Researcher: A lone cysteine sits in a loop at the binding site of our target, a rhodanese-like domain-containing protein from Winogradskyella.

The target sequence is: MGLLDILFGKKTNSIETYLDNDAIVLDVRTQKEFDAFHFENVVHIPISELKSRVNEVKQRNKPVIAHCKSGVRSARAVSILKANGIDAINGGGLPAMQNVLQ

The starting 91-residue minibinder is: SLEKLKEETRKQLEDMVDDVLADLKDEEIKKKIQELKDEVLKQLKEMTREQLMQQIENIRIYMEKFEQTENPAEDLLEMLRSMIENYKKNN

Computed backbone of the complex, before any changes:
């Protein structure tokens, strides 16, 4: 049993359900981090800009899987999104997202 | 293996610290987080599998708490302090 299973094993079914329902993947890392590497077909809004740009996400009218480097920034992203009526789940960090997107 | 799990845990802890520090302005809090991280990483090297699994469960609990928090820096400090104290009690 690896670290990802221990940390995110209970959420894996929920993340897959969100993906099956055409959820957008929202990367909330910095622009520098995003430019160095990012998954295909993701929306990118740094966490520092998310509150002021939340309507860009809301207008898509889809569930959201937020991710960052470790899951901590994306946990805050989920709080912001839910406060604005957006259905969102924390997808965790890069290793967790790599595991579910493959 | 135990060593692979330790390396994965080290990476997760470093990434959690990086996440919190990216937007943190308070230099004294940044310094304290780094000090506690360094101590946890030192302890990690010598943990048994049972000790490591207890610390991973602590991380899991705090990952859930981060979804409900308005102060991730304080929660990260609490997590790191808890990890240090729990290791001392069991060692």
């Amino acid at each position: 049993m690896g670290l990802l299973d221990i940390l995110f094993g209970k959420k894996t079914n929920s993340i897959e359900t969100y993906l099956d329902n055409d959820a957008i993947v929202l990367d909330v890392r910095t622009q520098k981090e995003f430019d160095a590497f990012h998954f295909e077909n993701v929306v990118h809004i740094p966490i520092s800009e998310l509150k002021s740009r939340v309507n860009e996400v809301k207008q898509r009218n889809k569930p959201v899987i937020a991710h960052c480097k470790s899951g901590v920034r994306s946990a805050r992203a989920v709080s912001i999104l839910k406060a604005n009526g957006i259905d969102a789940i924390n997808g965790g960090g890069l290793p967790a997202m790599q595991n579910v997107l493959q | 293996s135990l060593e692979k799990l330790k390396e994965e845990t080290r990476k997760q802890l470093e990434d959690m610290v990086d996440d919190v520090l990216a937007d943190l302005k308070d230099e004294e809090i940044k310094k304290k987080i780094q000090e506690l991280k360094d101590e946890v990483l030192k302890q990690l090297k010598e943990m048994t599998r049972e000790q490591l699994m207890q610390q991973i469960e602590n991380i899991r609990i705090y990952m859930e708490k981060f979804e409900q928090t308005e102060n991730p820096a304080e929660d990260l400090l609490e997590m790191l302090r808890s990890m240090i104290e729990n290791y001392k009690k069991n060692n």

Modeller: Every structure and change in binding here is computed, not measured. Substitutions are always in the binder, and the residues they contact belong to the target. Each round is compared with the parent sequence, the best design so far.

Researcher: Asp23 in helix 1 forms a salt bridge with target Arg76, while Leu77 in helix 4 has no steady partner. How is binding affected by p.Asp23Asn and p.Leu77Met?

Modeller: Positively, in the prediction, so both carry forward. Asn23 only grazes Ile47, Ser48 and Arg73, and Met77 makes no lasting contact. Binder Asp19 gains contacts with Cys68 and the Lys69 backbone, suggesting a better seat on that loop.

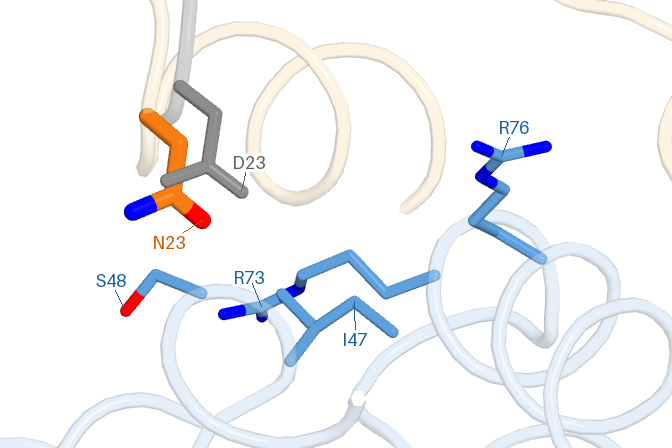
p.Asp23Asn, old side chain gray and new orange, with target Ile47, Ser48, Arg73 and Arg76 in blue. Dashes in these pictures mark polar contacts in a single prediction; a bond that most other predictions lack is treated as absent in the text.

Researcher: Asp19 hydrogen-bonds to the target backbone from Lys69 to Val72 and pairs with Arg73. Val20 brushes Val72, and Met53 in helix 3 touches Ile6. Where does the p.Asp19Leu, p.Val20Ala, p.Met53Leu variant land relative to the parent sequence?

Modeller: Far below it, with no reliable predicted complex. Leucine's side chain cannot accept those hydrogen bonds, a likely cause, though the substitutions came together.

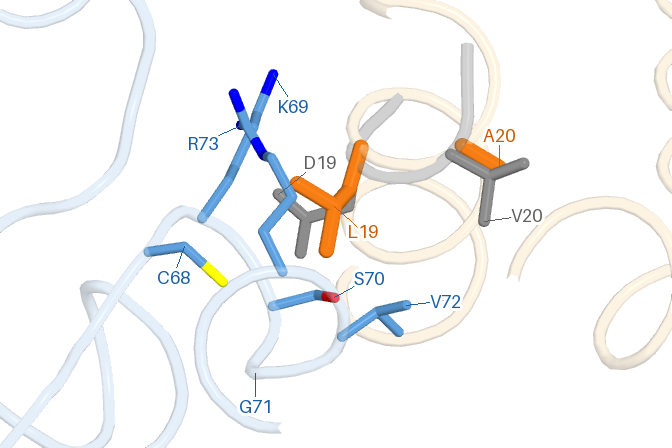
p.Asp19Leu and p.Val20Ala on the earlier pose, with target Cys68 through Arg73.

Researcher: In helix 1, Met16 rests against Ser70 and Val72, and Asp18 pairs with Lys69. What's the binding outcome of p.Met16Phe and p.Asp18Glu?

Modeller: A large predicted reduction, leaving the binder's placement uncertain. A rigid ring or a longer acid may fit poorly against the loop.

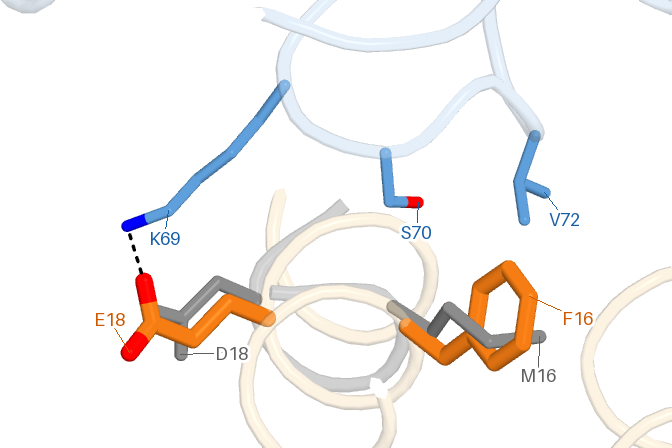
p.Met16Phe and p.Asp18Glu with target Lys69, Ser70 and Val72.

Researcher: Asp15 in helix 1 touches Ser70 and forms a salt bridge with Lys69; Asn23 skims Ile47, Ser48 and Arg73. How do p.Asp15Glu and p.Asn23Val affect binding?

Modeller: Negatively, as modelled. Glu15 keeps both neighbours but loses the bridge, Val23 brushes Ile47 and Arg73, and binder Asp19 leaves Cys68. The acid's reach may matter alongside its charge.

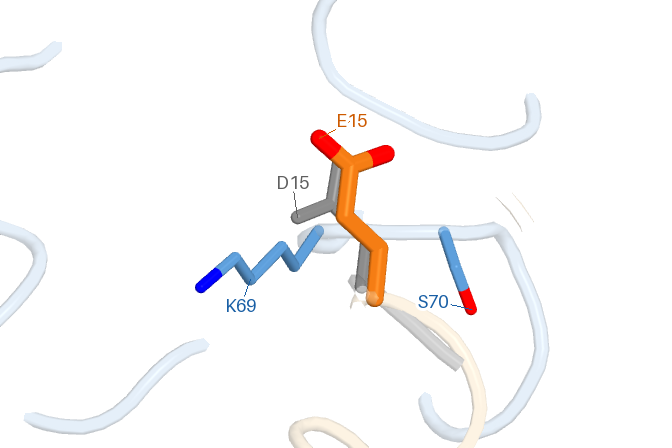
p.Asp15Glu with target Lys69 and Ser70.

Researcher: Gln12 in helix 1 touches Leu3 and Leu7 and hydrogen-bonds to the Ser70 backbone. In helix 3, Ile56 meets Leu3 and Ile6, and Arg60 meets Leu7. Where do p.Gln12Tyr, p.Ile56Val and p.Arg60Gln land?

Modeller: On par in predicted binding, so the parent sequence stays. Tyr12 adds Phe8, Val56 trades Ile6 for Leu7, and Gln60 bonds to the Ile6 backbone. Gains and losses may cancel.

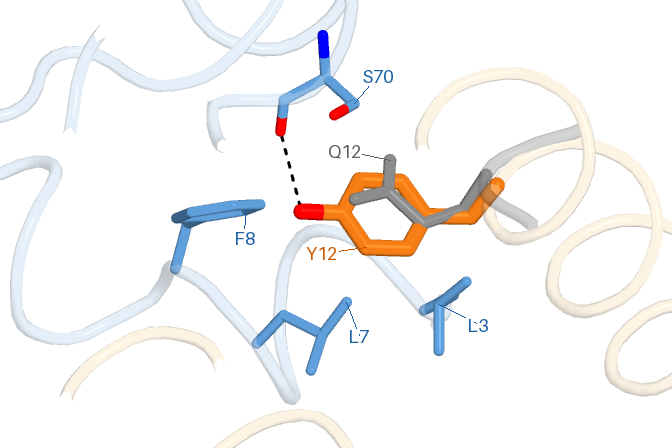
p.Gln12Tyr with target Leu3, Leu7, Phe8 and Ser70.

Researcher: Met16 covers Ser70 and Val72, while Asp19 holds the loop and Arg73. What comes of p.Met16Gln and p.Asp19Lys?

Modeller: A steep reduction in computed binding, without a dependable pose. Lysine would bring positive charge toward backbone amides and Arg73, which probably repel it.

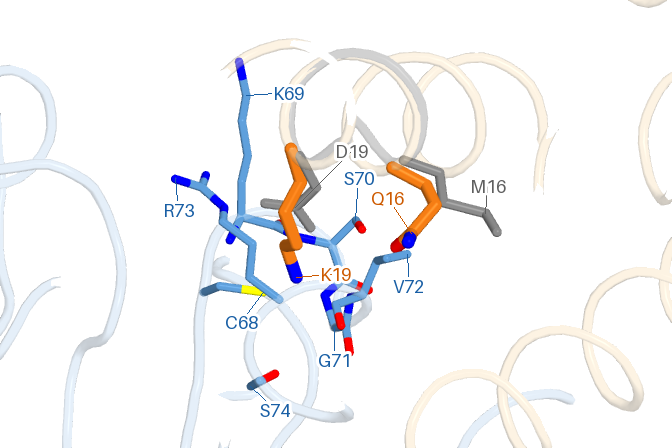
p.Asp19Lys and p.Met16Gln on the earlier pose, with target Cys68 through Ser74.

Researcher: Gln12 links Leu3, Leu7 and Ser70, and Met63 in helix 3 lies against Phe8 and Gly71. How is binding affected by p.Gln12Val and p.Met63Ile?

Modeller: Very negatively, by prediction. Val12 retains only Leu7, Ile63 meets Leu7 and Phe8, and binder Glu8 loses its hydrogen bond to Leu3. Shorter, branched side chains may fail to span the target's first helix and its cysteine loop.

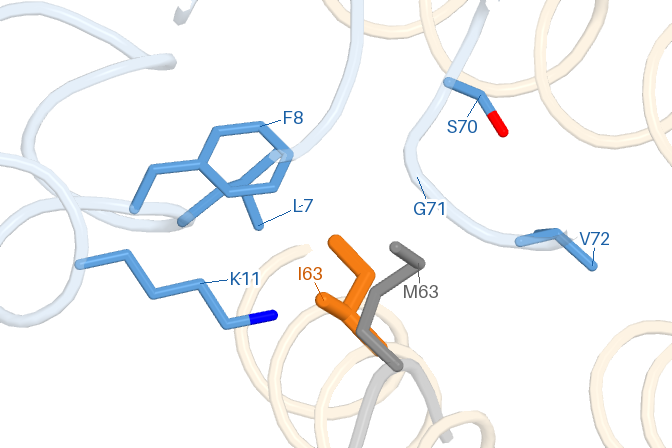
p.Met63Ile with target Leu7, Phe8, Lys11 and Ser70 through Val72.

Researcher: With Asp15 paired to Lys69, and Met63 on Phe8 and Gly71, where does the p.Asp15Ser, p.Met63Ser variant land?

Modeller: Below the parent sequence in modelled binding. Ser15 touches Lys69 and Ser70 without a salt bridge, and Ser63 has no steady partner. Either loss could contribute.

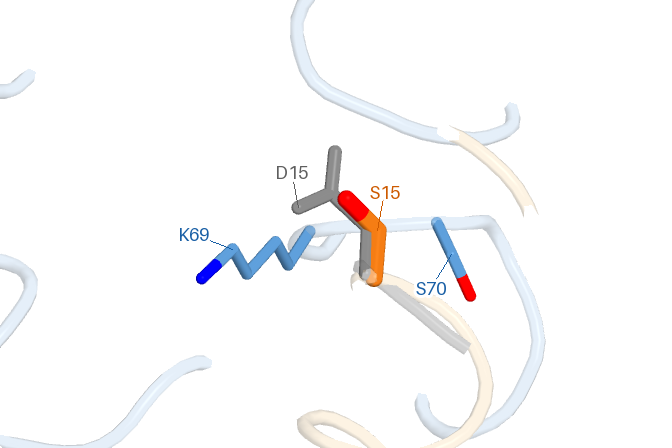
p.Asp15Ser with target Lys69 and Ser70.

Researcher: Gln12 contacts Leu3, Leu7 and Ser70; Met63 contacts Phe8 and Gly71. What's the outcome of p.Gln12Arg and p.Met63Arg?

Modeller: A large predicted reduction, with no trustworthy arrangement. Burying charges against this greasy patch is probably costly.

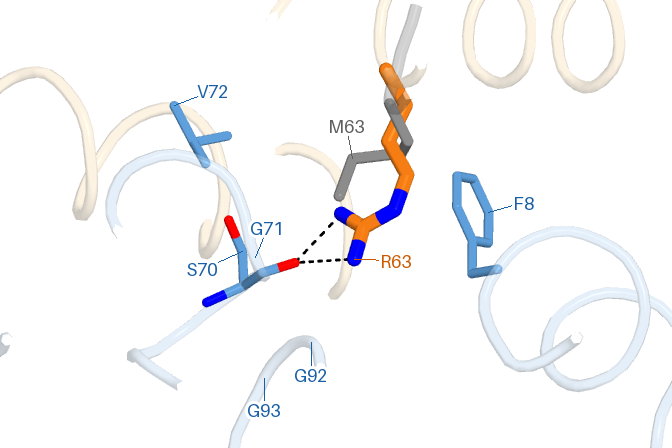
p.Met63Arg with target Phe8, Ser70 through Val72, Gly92 and Gly93.

Researcher: Met16 sits on Ser70 and Val72, while Glu67 in helix 3 pairs with Lys11 and touches Ala75. How do p.Met16Leu and p.Glu67Ile affect binding?

Modeller: Very negatively in the computation, which settles on no convincing pose. Losing methionine's flexibility or the charge pair could explain it.

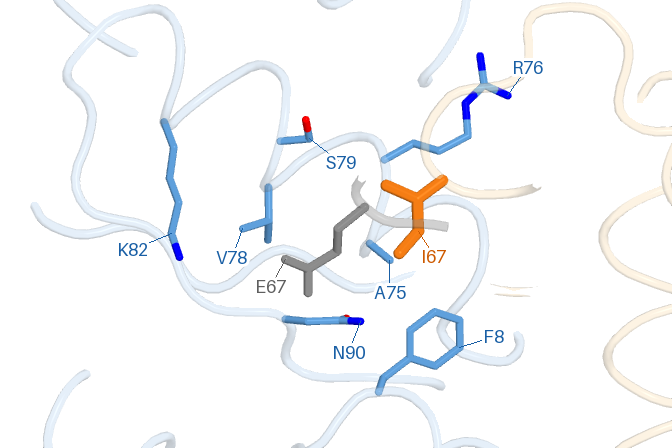
p.Glu67Ile with target residues including Phe8, Ala75, Ser79 and Lys82.

Researcher: In helix 4, Pro72 just reaches target Val72, and Met83 has no steady partner. Where do p.Pro72Leu and p.Met83Leu land?

Modeller: Above the parent sequence in predicted binding, and both are kept. Leu72 nestles against target Val72 and Arg76, while Leu83 stays off the interface. The added packing plausibly helps, though it isn't tested alone.

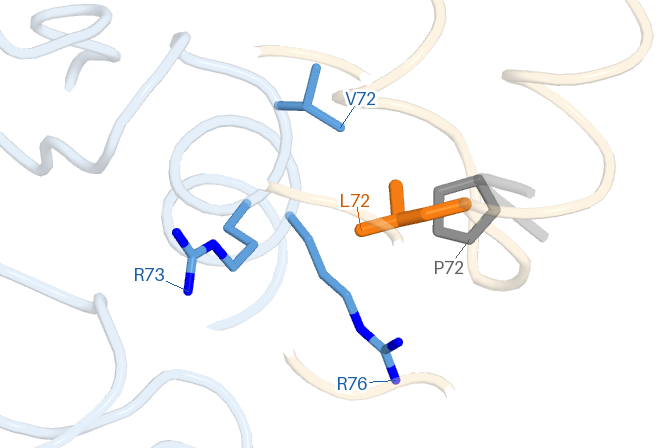
p.Pro72Leu with target Val72, Arg73 and Arg76.

Researcher: Asp15 pairs with Lys69, and Ala22 in helix 1 grazes Thr30, Glu33 and Arg73. What's the binding outcome of p.Asp15Leu and p.Ala22Ile?

Modeller: A predicted reduction. Ile22 presses against those neighbours, but Leu15 lacks the salt bridge and binder Asp19 loses its bond to the Lys69 backbone. Extra packing apparently cannot repay the polar losses.

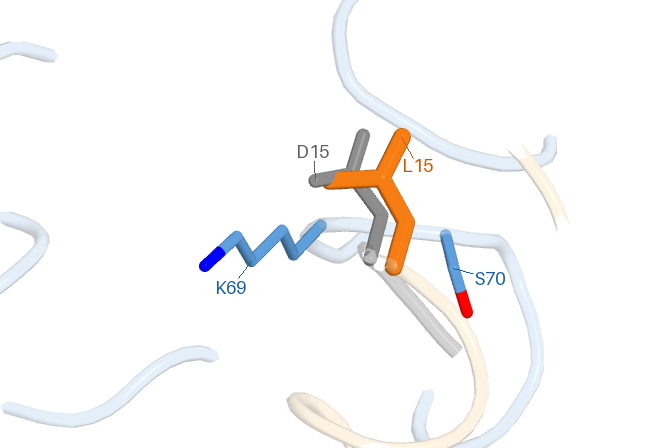
p.Asp15Leu with target Lys69 and Ser70.

Researcher: Leu5 in helix 1 touches target Leu3, and Asp19 engages Cys68 through Arg73. How is binding affected by p.Leu5Gln and p.Asp19Met?

Modeller: Very negatively, as computed, with no reliable placement. Every variant replacing Asp19 has fared this way, which points to its carboxylate, although each carried other substitutions.

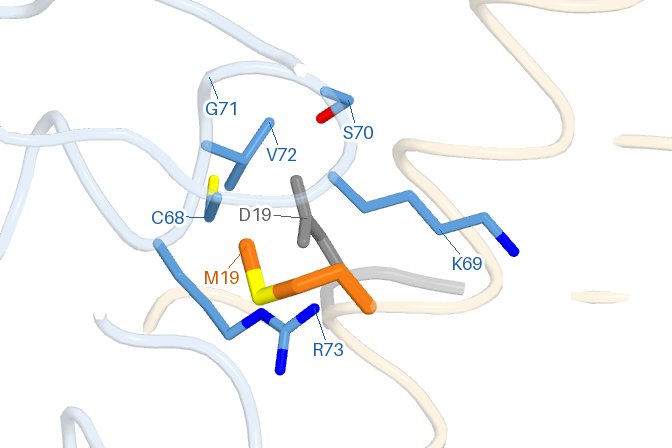
p.Asp19Met on the earlier pose, with target Cys68 through Arg73.

Researcher: Gln12 meets Leu3, Leu7 and Ser70, Met16 meets Ser70 and Val72, and Asn23 skims Thr30, Ile47, Ser48 and Arg73. Where do p.Gln12Ile, p.Met16Arg and p.Asn23Asp land?

Modeller: Far below the parent sequence, by prediction. Ile12 touches only Leu4, Arg16 keeps methionine's partners, and Asp23 rests on Ile47. Binder Met53 and Ile56 both lose Ile6, suggesting a disturbed hold on the target's first helix.

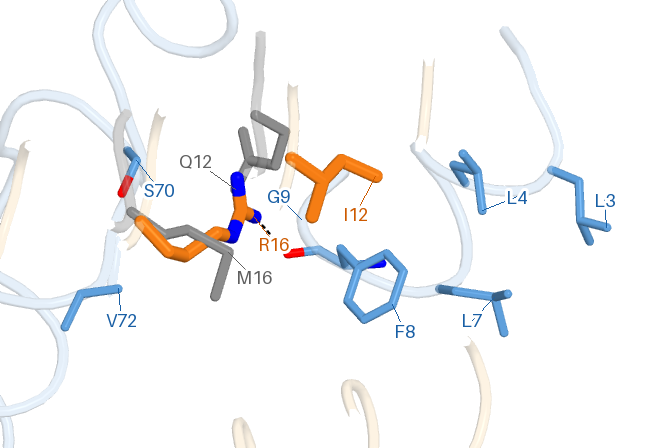
p.Gln12Ile and p.Met16Arg with target residues including Leu3, Leu4, Leu7, Ser70 and Val72.

Researcher: Lys32, Arg49 and Asp75, in helices 2, 3 and 4 respectively, make no lasting target contact. What comes of p.Lys32Arg, p.Arg49Tyr and p.Asp75Ala?

Modeller: An improvement in predicted binding, so all three join the parent sequence. None gains a steady partner. Binder Glu70 now leans on Arg76, but the contacts don't clearly explain the gain.

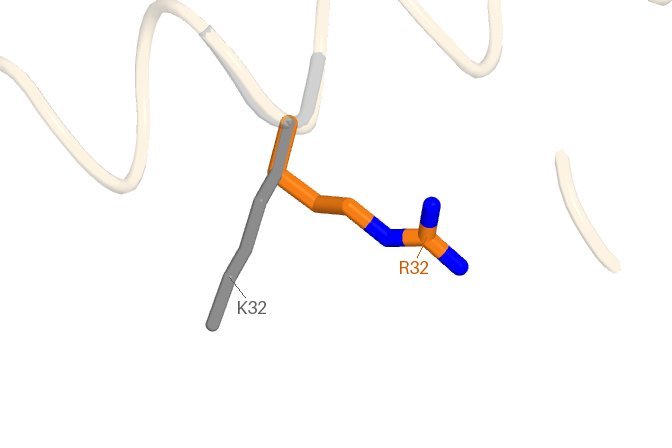
p.Lys32Arg, with no target residue near enough to draw.

Researcher: Gln12 bonds to the Ser70 backbone, Glu70 in a binder loop touches Arg76, and Met77 has no steady partner. How do p.Gln12His, p.Glu70Gly and p.Met77Leu affect binding?

Modeller: They don't really, as modelled, and none is kept. His12 touches Leu3, Leu7 and Ser70 without the hydrogen bond, Gly70 grazes Arg76, and Leu77 stays uninvolved. Binder Glu67 switches from Lys11 to Lys82. That hydrogen bond may be dispensable.

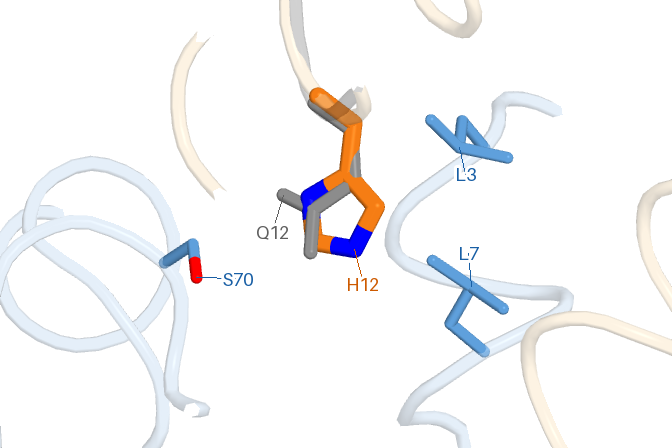
p.Gln12His with target Leu3, Leu7 and Ser70.

Researcher: Asp15 pairs with Lys69, and Leu72 covers target Val72 and Arg76. Where does the p.Asp15Ser, p.Leu72Val variant land?

Modeller: Far below the parent sequence in computed binding. Ser15 forfeits the salt bridge and the shorter valine misses Arg76, probably loosening two separate parts of the interface.

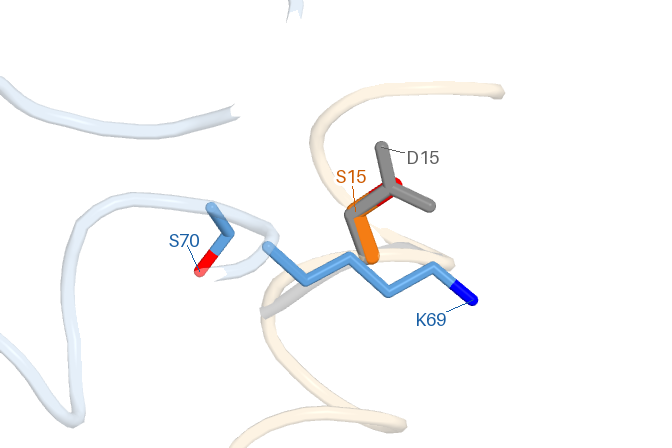
p.Asp15Ser with target Lys69 and Ser70.

Researcher: Leu5 rests on Leu3, and Glu70 on Arg76. What's the binding outcome of p.Leu5Glu and p.Glu70Asp?

Modeller: A predicted reduction. Glu5 adds Gly2 and a bond to the Leu3 backbone, and Asp70 forms a salt bridge with Arg76. However, binder Gln12, Met53 and Met63 lose Leu3, Ile6 and Phe8 respectively, and that packing may be worth more.

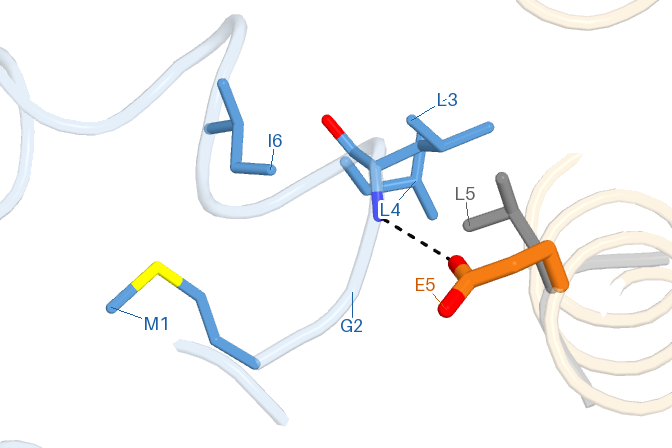
p.Leu5Glu with target Met1 through Leu4 and Ile6.

Researcher: Gln12 spans Leu3, Leu7 and Ser70, while Ala22 brushes Thr30, Glu33 and Arg73. How is binding affected by p.Gln12Val and p.Ala22Glu?

Modeller: Very negatively, the prediction says. Val12 keeps the leucines but loses Ser70, and Glu22 touches Thr30 close to target Glu33. Repulsion between the acids may shift the helix, since binder Asp19 loses Cys68 and its bonds to the Lys69 and Gly71 backbone.

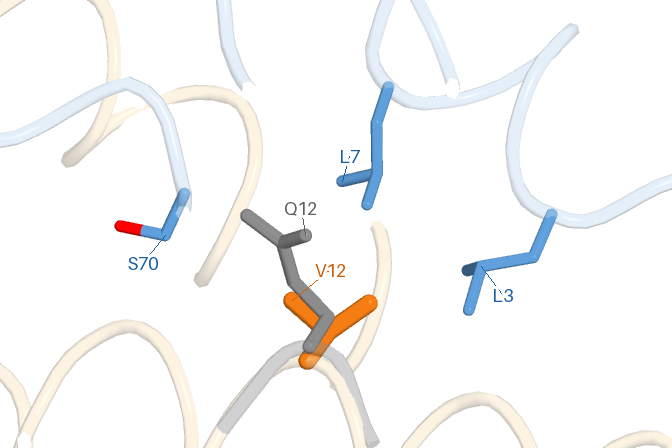
p.Gln12Val with target Leu3, Leu7 and Ser70.

Researcher: Which design comes out best overall?

Modeller: The one from round 15, carrying p.Asp23Asn, p.Lys32Arg, p.Arg49Tyr, p.Pro72Leu, p.Asp75Ala, p.Leu77Met and p.Met83Leu. It is predicted to bind far better than the start, and its interface is modelled with confidence.

Its sequence is: SLEKLKEETRKQLEDMVDDVLANLKDEEIKKRIQELKDEVLKQLKEMTYEQLMQQIENIRIYMEKFEQTENLAEALMEMLRSLIENYKKNN

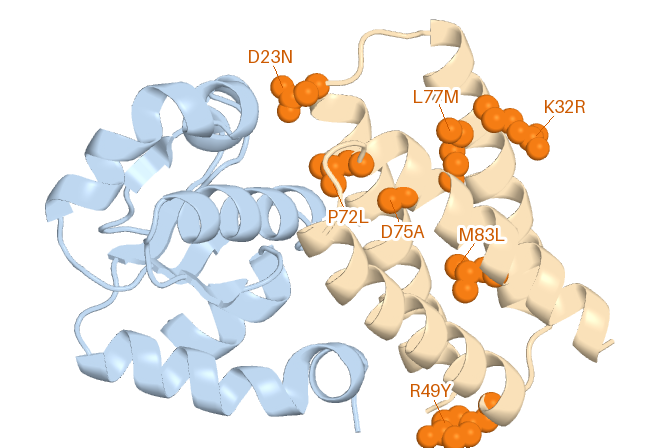
The final complex, target pale blue and binder pale orange, with side chains that differ from the start as orange spheres.

Researcher: What does this target want from a binder?

Modeller: The predictions favor an aspartate at binder position 19, accepting hydrogen bonds from the cysteine loop and pairing with Arg73, with Asp15 and Asp18 beside target Lys69. They favor flexible methionines at 16 and 63, leucine at 72 against target Val72 and Arg76, and hydrophobic side chains at 53, 56 and 59 against the target's first helix. Position 12 suits glutamine and appears to tolerate tyrosine or histidine.

They disfavor replacing Asp19, losing the salt bridge at 15, valine, isoleucine or arginine at 12, an acid facing target Glu33, and trading hydrophobic packing for peripheral polar contacts. Because the substitutions always came in groups, each of these preferences remains an inference.